The target is a leucine-rich repeat domain-containing protein from Pedobacter.

Target sequence: MIRNRLILLTIYMSIMNYAAGQTDQKDLMINYSKFISTNNFENTARIEKIYVFNDSTLIFPVIKGENMPKNGIKVEMPKWIGNCKNLKEFYMVGLFISDLDSNITRLENLEKLKFSIPKNSDVEKIISDLAKFKNLKVLDLSDSVIDKKQLEKFEIGLPQVKVIDSSFFK

Starting minibinder sequence: MSEKLLDLLVKRADYAVEKGYDLNSVVRNFYEMAEFGKGQFPPSVLDRIEEAREKYRPHIEAYEARQRQ

Computed backbone of the complex, before any changes:
């Protein structure tokens, strides 16, 4: 059904953000289904920020007081993500992730990571995976509901990382 | 560019207002999307963002006031 303009806009947003706005586009804004289905990008070395959004979920953004997912998904990163040698910021919005793909830890220059974790997260495993990043400075969990004990575990386990939770903006 | 995401955020904000729910996550994501898209969005999209900010201004102001605490 989708009208020609909506289909074209979705395709153009994936491609045109590189071309129409800037000749040296460093930011990629892409919906989740396109992100996981795209096998190659030609300009991975130019990309410095990726914003992946799940625009298919009924609960995005998550509203406090709604039913939160107890369990998350394993996001399999496209293989080209490991070639983004200059990626500094990576946002995954509208996804609850219980298992990070090892390919993401190849992003040696990543400084900021945002994603959501479900209610029944294995926080110790997540910390172990995130500790592999060499330059991570900010972990943004503000779309997650984490308790004070979990926050302390993140802060102790990632002592050089500023951890932002939902209470950070009080 | 991300008009679909903007439409989703507006829809979520309207839903939260209708239900009397907390808008904090919606407002936070709205600011984040606007900041990420700064310098990339055409003027028409920036106008839509400003319209949305004005529509939810009381909730945005309440959220901002809590952030200054």
């Amino acid at each position: 059904m989708i009208r020609n303009r909506l289909i074209l806009l979705t395709i153009y947003m994936s491609i045109m953000n590189y071309a129409a706005g800037q000749t040296d586009q460093k930011d990629l804004m892409i919906n989740y289904s396109k992100f996981i289905s795209t096998n190659n990008f030609e300009n991975t070395a130019r990309i410095e920020k990726i914003y992946v959004f799940n625009d298919s979920t009924l609960i995005f953004p998550v509203i406090k007081g709604e039913n939160m997912p107890k369990n998350g998904i394993k996001v399999e990163m496209p293989k080209w993500i490991g070639n983004c040698k200059n990626l500094k910021e990576f946002y995954m919005v509208g996804l609850f992730i219980s298992d990070l793909d090892s390919n993401i830890t190849r992003l040696e220059n990543l400084e900021k990571l945002k994603f959501s974790i479900p209610k029944n997260s294995d926080v110790e495993k997540i910390i172990s995976d995130l500790a592999k990043f060499k330059n991570l400075k900010v972990l943004d969990l503000s779309d997650s509901v984490i308790d004070k004990k979990q926050l302390e575990k993140f802060e102790i386990g990632l002592p050089q990382v500023k951890v932002i939770d939902s209470s950070f903006f009080k | 560019m991300s008009e679909k995401l903007l439409d989703l955020l507006v829809k979520r904000a309207d839903y939260a207002v209708e239900k009397g729910y907390d808008l904090n996550s919606v407002v936070r994501n709205f600011y984040e999307m606007a900041e990420f898209g700064k310098g990339q969005f055409p003027p028409s999209v920036l106008d839509r963002i400003e319209e949305a900010r004005e529509k939810y201004r009381p909730h945005i102001e309440a959220y901002e006031a809590r952030q200054r605490q």

All structures and outcomes here were computed rather than measured, so real binding may differ.

## Trial 1: A13G

With A13G, in the binder's first helix, the predicted interaction was essentially undisturbed. Neither alanine nor glycine kept up a contact with the target, so removing the methyl group took nothing from the interface. The starting design remained the incumbent, the best design so far and the basis for the next edit.

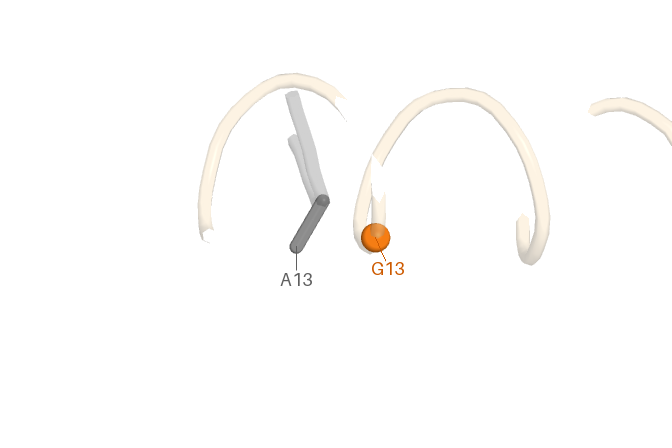
A13G, with the old residue in gray and the new in orange; target residues, blue in the close-ups, are too distant to appear here. These views use one predicted model apiece and draw its polar contacts as dashes; some don't hold up in repeat predictions, and the text doesn't count them.

## Trial 2: R12M

The predicted consequence of R12M, also in helix 1, was greatly weakened binding. The arginine had hydrogen-bonded to the backbone of target L58, F60 and P61, lain against the same loop and formed a salt bridge with target E66. Methionine is long and flexible but cannot supply those polar interactions, which may be why the variant could not be placed reliably on the target. The edit was dropped.

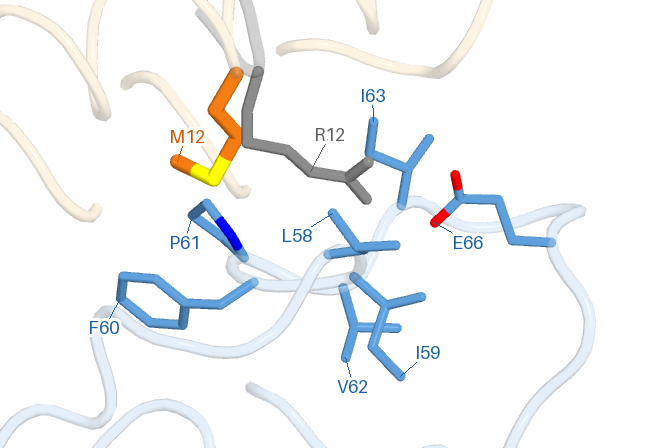
R12M overlaid on the earlier pose, beside target residues L58 to I63 and E66.

## Trial 3: M33W

Binding-wise, the M33W variant was predicted to be impaired. The methionine, in helix 2, had only grazed target M29 and Y51, and with tryptophan the binder's position became uncertain. A rigid, bulky indole may not have fitted where a flexible chain did, so methionine stayed.

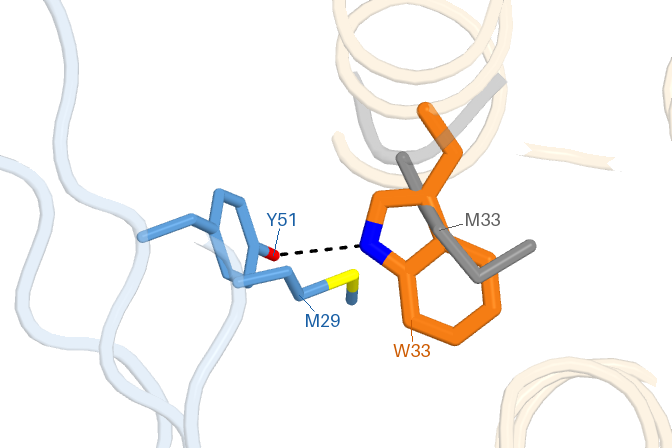
M33W near target M29 and Y51.

## Trial 4: E32G

Due to E32G, the modelled interaction was severely undermined. This helix 2 glutamate had rested against target Y51, Y91 and K114, pairing its charge with the lysine's. Glycine removes the side chain and tends to loosen helices, and either effect could explain why no dependable complex emerged. The incumbent stood.

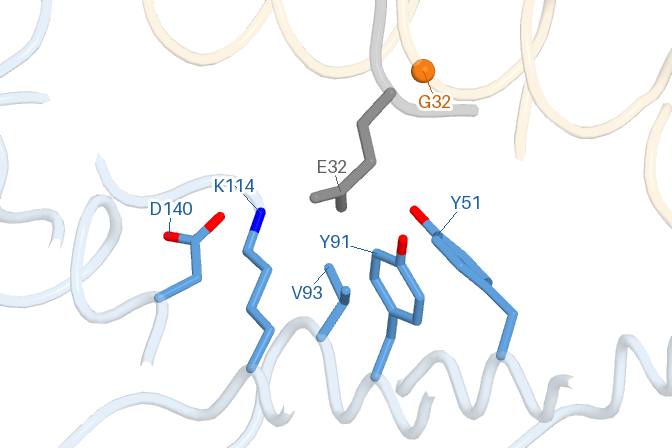
E32G overlaid on the earlier pose, with target Y51, Y91, V93, K114 and D140.

## Trial 5: L9D

The expected consequence of L9D was much weaker binding. From helix 1, the leucine had made hydrophobic contact with target F60 and P61, whereas the variant had no clear binding arrangement. Placing a carboxylate against those nonpolar rings probably cost it water without offering a polar partner in return. Leucine was retained.

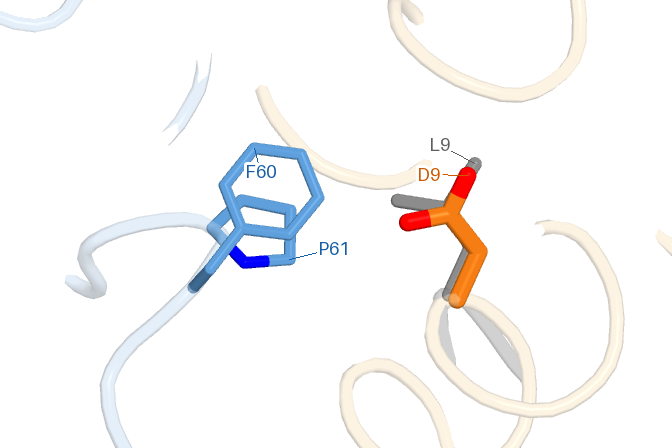
L9D overlaid on the earlier pose, next to target F60 and P61.

## Trial 6: F41L

Binding-wise, the F41L variant was predicted to be improved. In the loop after helix 2, phenylalanine had found no lasting partner, but leucine settled against target M29. The binder's neighbouring Q40 also gained a hydrogen bond to that methionine's backbone, suggesting that the smaller side chain let the loop sit closer to the target strand.

Elsewhere, binder L9 lost its packing against target P61, as did binder R12 against target I59 and P61. F41L was carried forward in the new incumbent.

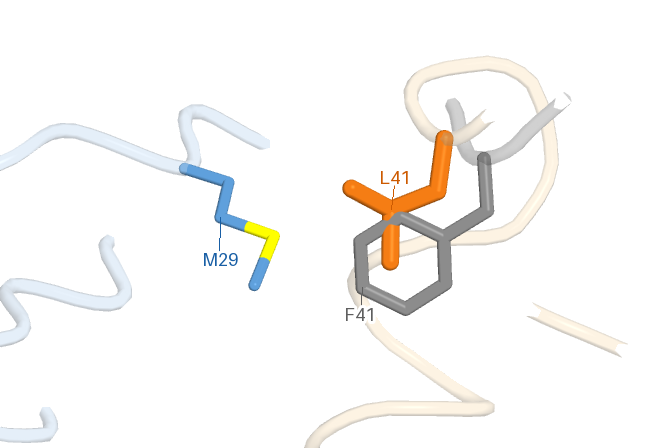
F41L beside target M29, with the old binder overlaid on the new pose.

## Trial 7: R12L

Due to R12L, the computed interaction was badly undermined. In the incumbent, this helix 1 arginine touched target F60 and I63 and held its salt bridge to E66. Leucine might suit the nonpolar neighbours, yet the variant had no well-defined placement and was discarded. As with methionine, hydrophobic bulk seemed a poor substitute for arginine's charged tip.

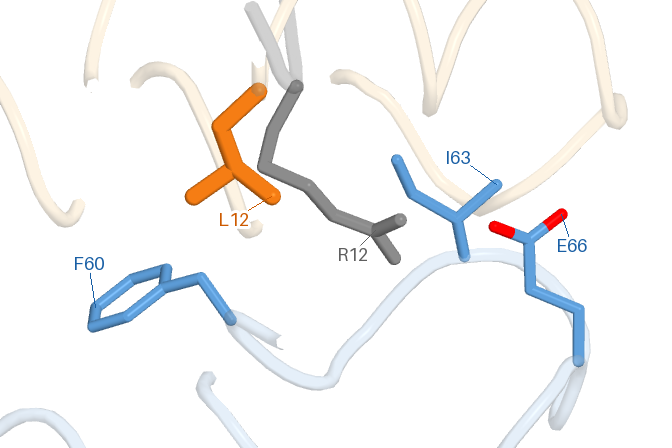
R12L overlaid on the earlier pose, with target F60, I63 and E66.

## Trial 8: H59Q

The predicted consequence of H59Q, in helix 3, was weakened binding. Neither residue engaged the target consistently. Farther along the binder, Y63 and Q67 gained contact with target F169, and binder R66 hydrogen-bonded to that residue's backbone. These additions do not explain the decline, and the edit was not kept.

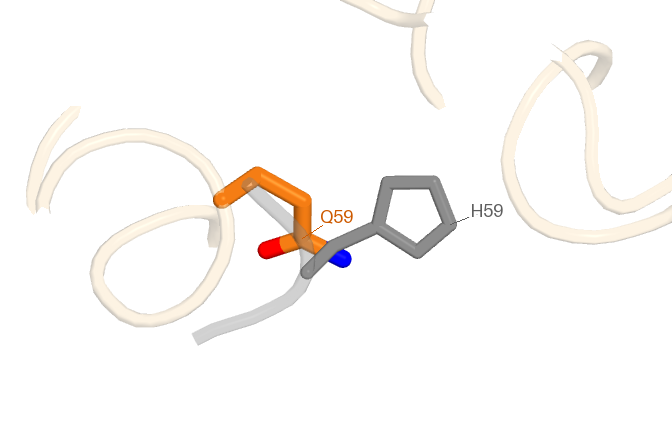
H59Q, with the old binder overlaid on the new pose and no target residue near enough to draw.

## Trial 9: L9A

In terms of modelled binding, the L9A variant was impaired. Leucine had reached target F60 from helix 1, while alanine touched P61 instead. Binder R12 and Y21 picked up packing along that target loop, but binder R28 lost a salt bridge to target D140, and binder L41 parted from target M29.

The shorter side chain may have shifted the binder at the expense of distant contacts. The setback was milder than with aspartate earlier, consistent with an extra cost for charge here. Leucine stayed.

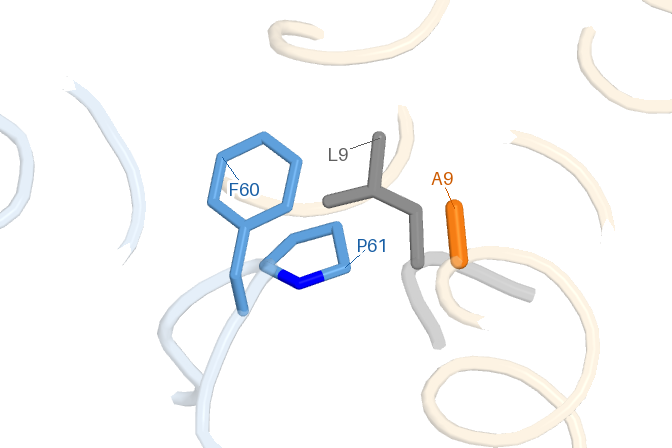
L9A beside target F60 and P61.

## Trial 10: S2V

Due to S2V, the predicted interaction was reinforced. At the start of helix 1, both serine and valine lay against target F53, and valine's nonpolar branches plausibly made the better match for an aromatic ring. The backbone of binder M1 also gained a hydrogen bond to target D55.

Meanwhile, binder M1 and L5 lost their packing against target F53, and binder L9 came away from target F60. S2V joined F41L in the incumbent.

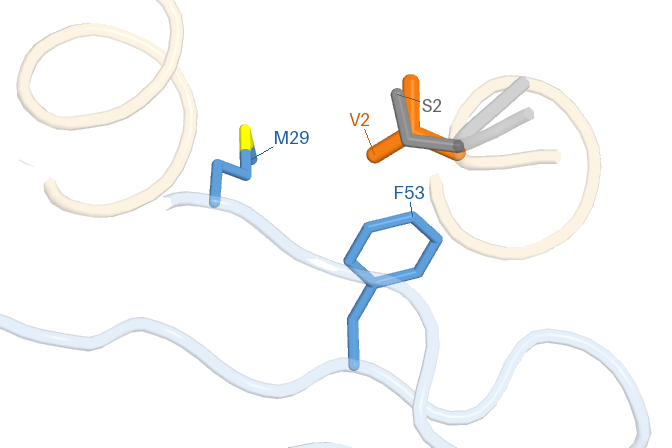
S2V near target M29 and F53, with the old binder overlaid on the new pose.

## Trial 11: Y21L

The computed consequence of Y21L was roughly preserved binding. In the loop between the first two helices, leucine met target I63 just as tyrosine had. That nonpolar contact apparently needed neither the ring nor the hydroxyl. With no clear gain, the incumbent kept its tyrosine.

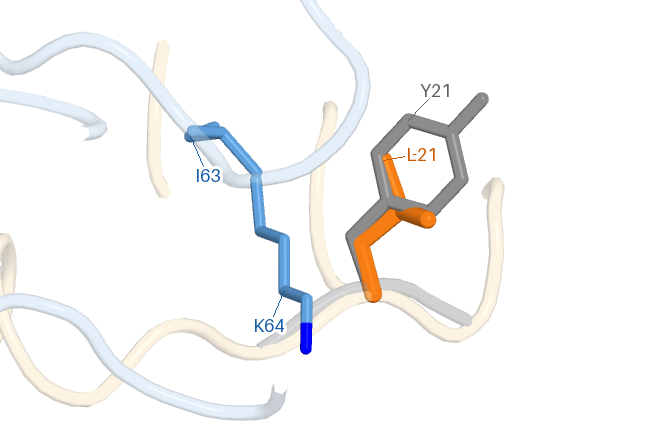
Y21L with target I63 and K64.

## Trial 12: N24Y

Binding-wise, the N24Y variant was predicted to be about unchanged. The helix 2 asparagine had touched target F169, and the larger tyrosine reached S167 as well. However, binder R28 lost its own contact with target F169, so gain and loss may have cancelled. The edit was left behind.

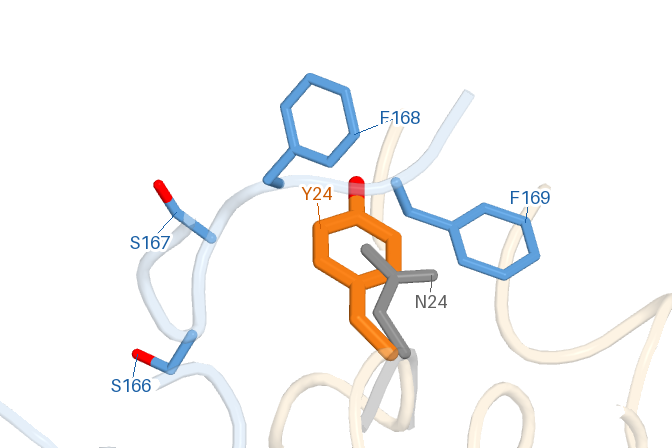
N24Y alongside target residues S166 to F169.

## Trial 13: R28L

Due to R28L, the modelled interaction was sharply undermined. From helix 2, arginine had formed a salt bridge with target D140, hydrogen-bonded to S142 and leaned against F169. With leucine, the binder had no convincing position on the target. This acidic, polar patch probably called for the reach and charge of arginine, which was retained.

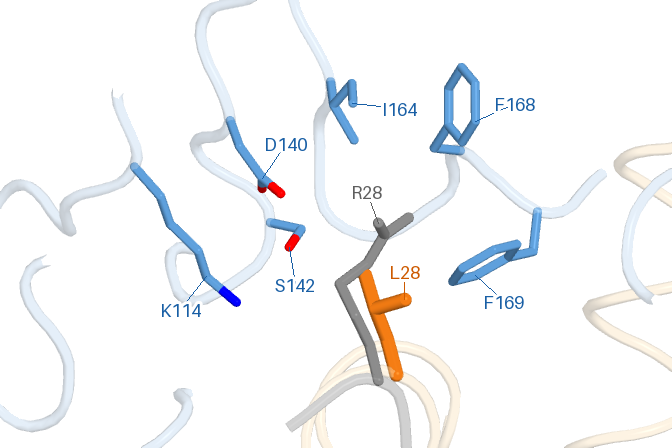
R28L overlaid on the earlier pose, with target residues including D140, S142 and F169.

## Trial 14: F36L

The expected consequence of F36L was far weaker binding. The helix 2 phenylalanine had nestled among D27, M29, K49, I50, Y51 and Y91 on the target's strands, and without it the complex was poorly defined. Leucine is also hydrophobic, but it likely lacked the broad, flat face needed beside those tyrosines. The same swap that had been kept at position 41 was rejected here.

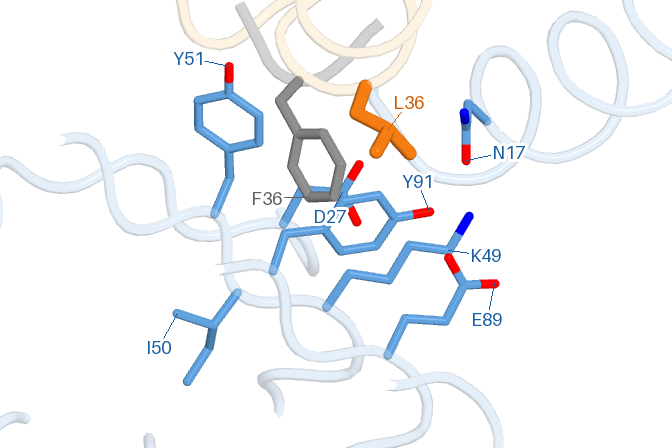
F36L overlaid on the earlier pose, with target residues including D27, K49, Y51 and Y91.

## Trial 15: R12L

Made this time on the incumbent carrying S2V, the R12L variant was strongly impaired in predicted binding. Arginine had hydrogen-bonded to the backbone of target P61, touched I63 and paired with E66. Leucine again left the binder's placement unresolved, suggesting that the valine at the start of the helix could not make up for those polar links. The incumbent stood.

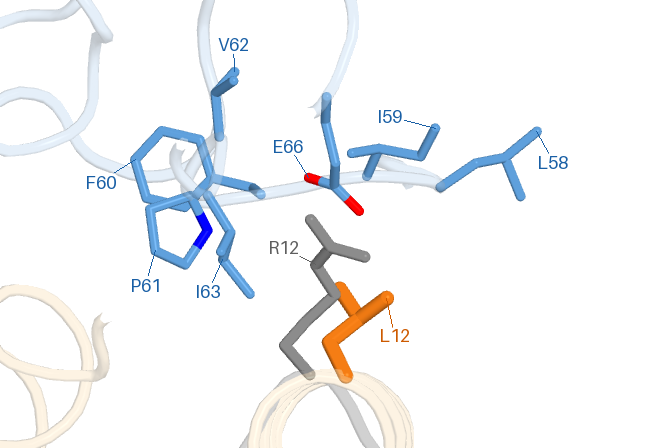
R12L overlaid on the earlier pose, along target residues L58 to I63 and E66.

## Trial 16: L5F

Due to L5F, the computed interaction was reinforced. This helix 1 leucine had merely skimmed the target, whereas phenylalanine packed against its F53, D55, F60 and V93. The larger ring appeared to fill a mostly hydrophobic space that leucine had occupied only loosely.

Binder L8 traded contact with target L58 for D55, binder R12 regained target I59, and binder F36 lost target M29. L5F was added to the incumbent.

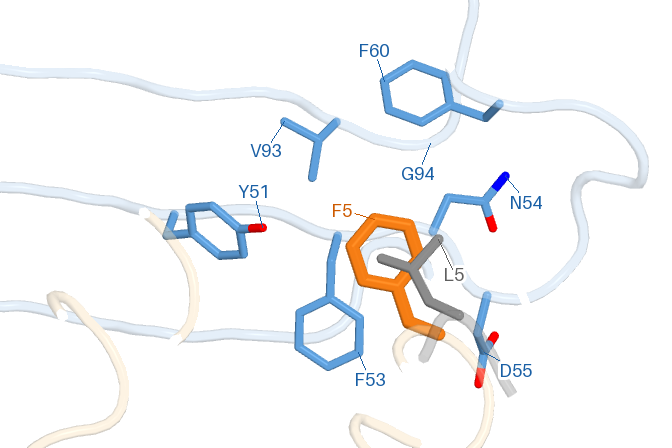
L5F among target residues including F53, D55, F60 and V93.

## Trial 17: K4H

The predicted consequence of K4H, in helix 1, was weakened binding. Histidine kept lysine's contact with target D55 and added a hydrogen bond to its backbone. However, binder R12 let go of target I59, and binder E35 lost a salt bridge to target K49. Those losses, or the removal of a positive charge beside an aspartate, may have outweighed the new bond. Lysine stayed.

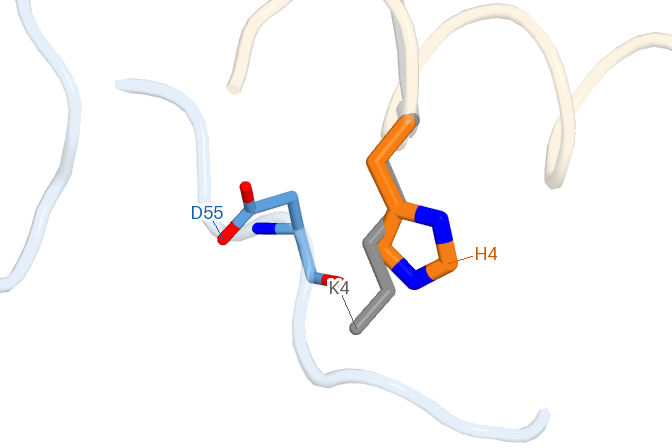
K4H next to target D55.

## Trial 18: E32F

Binding-wise, the E32F variant was predicted to be impaired. The ring kept this helix 2 position against target Y91 and K114, added Y51 and removed a negative charge near target D140. Binder F36 also regained target M29.

But the salt bridge to target K114 was gone, as was the one between binder E35 and target K49. Together with the glycine result, this suggested that packing could replace only part of what glutamate provided. The edit was dropped.

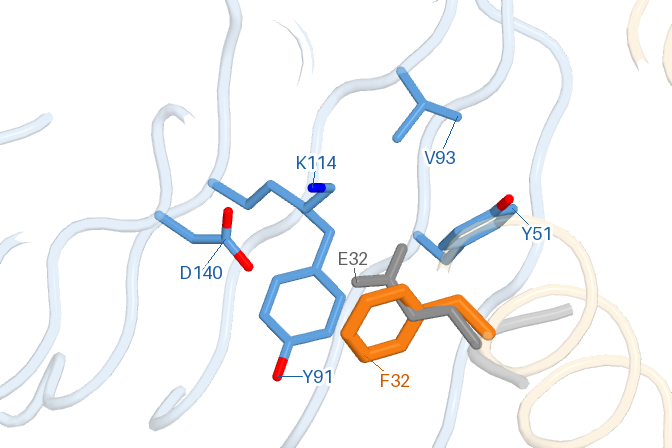
E32F with target Y51, Y91, V93, K114 and D140.

## The design and its lessons

The best design carried F41L, S2V and L5F. Its modelled interface was confident, and it was predicted to bind far better than the starting design.

Final sequence: MVEKFLDLLVKRADYAVEKGYDLNSVVRNFYEMAEFGKGQLPPSVLDRIEEAREKYRPHIEAYEARQRQ

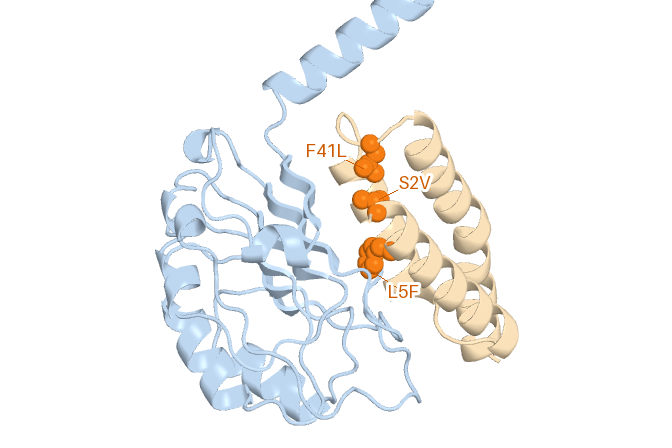
The final complex, with the target in pale blue, the binder in pale orange and the side chains that differ from the start as orange spheres.

The predictions favor a binder that combines specific charged residues with well-fitted hydrophobic ones. They call for arginine at position 12, facing target E66 and the nearby loop backbone, and arginine at 28, by target D140 and S142. Position 32 did best with glutamate opposite target K114, despite the like charge of D140 close by.

For packing, they favor phenylalanine at 36 against target Y51 and Y91, and phenylalanine at 5 against target F53, F60 and V93. Smaller nonpolar side chains suited two other sites: valine at 2 on target F53, and leucine at 41 on target M29. Binder positions 13, 21 and 24 each tolerated the one substitution tried.

The predictions argue against removing the binder's charges at 12, 28 or 32, shrinking the ring at 36, or putting a small or acidic residue at 9. They also disfavor tryptophan at 33, histidine at 4 and glutamine at 59. Extra contacts alone were a poor guide, and the favored designs improved their nonpolar fit while keeping the key charged side chains.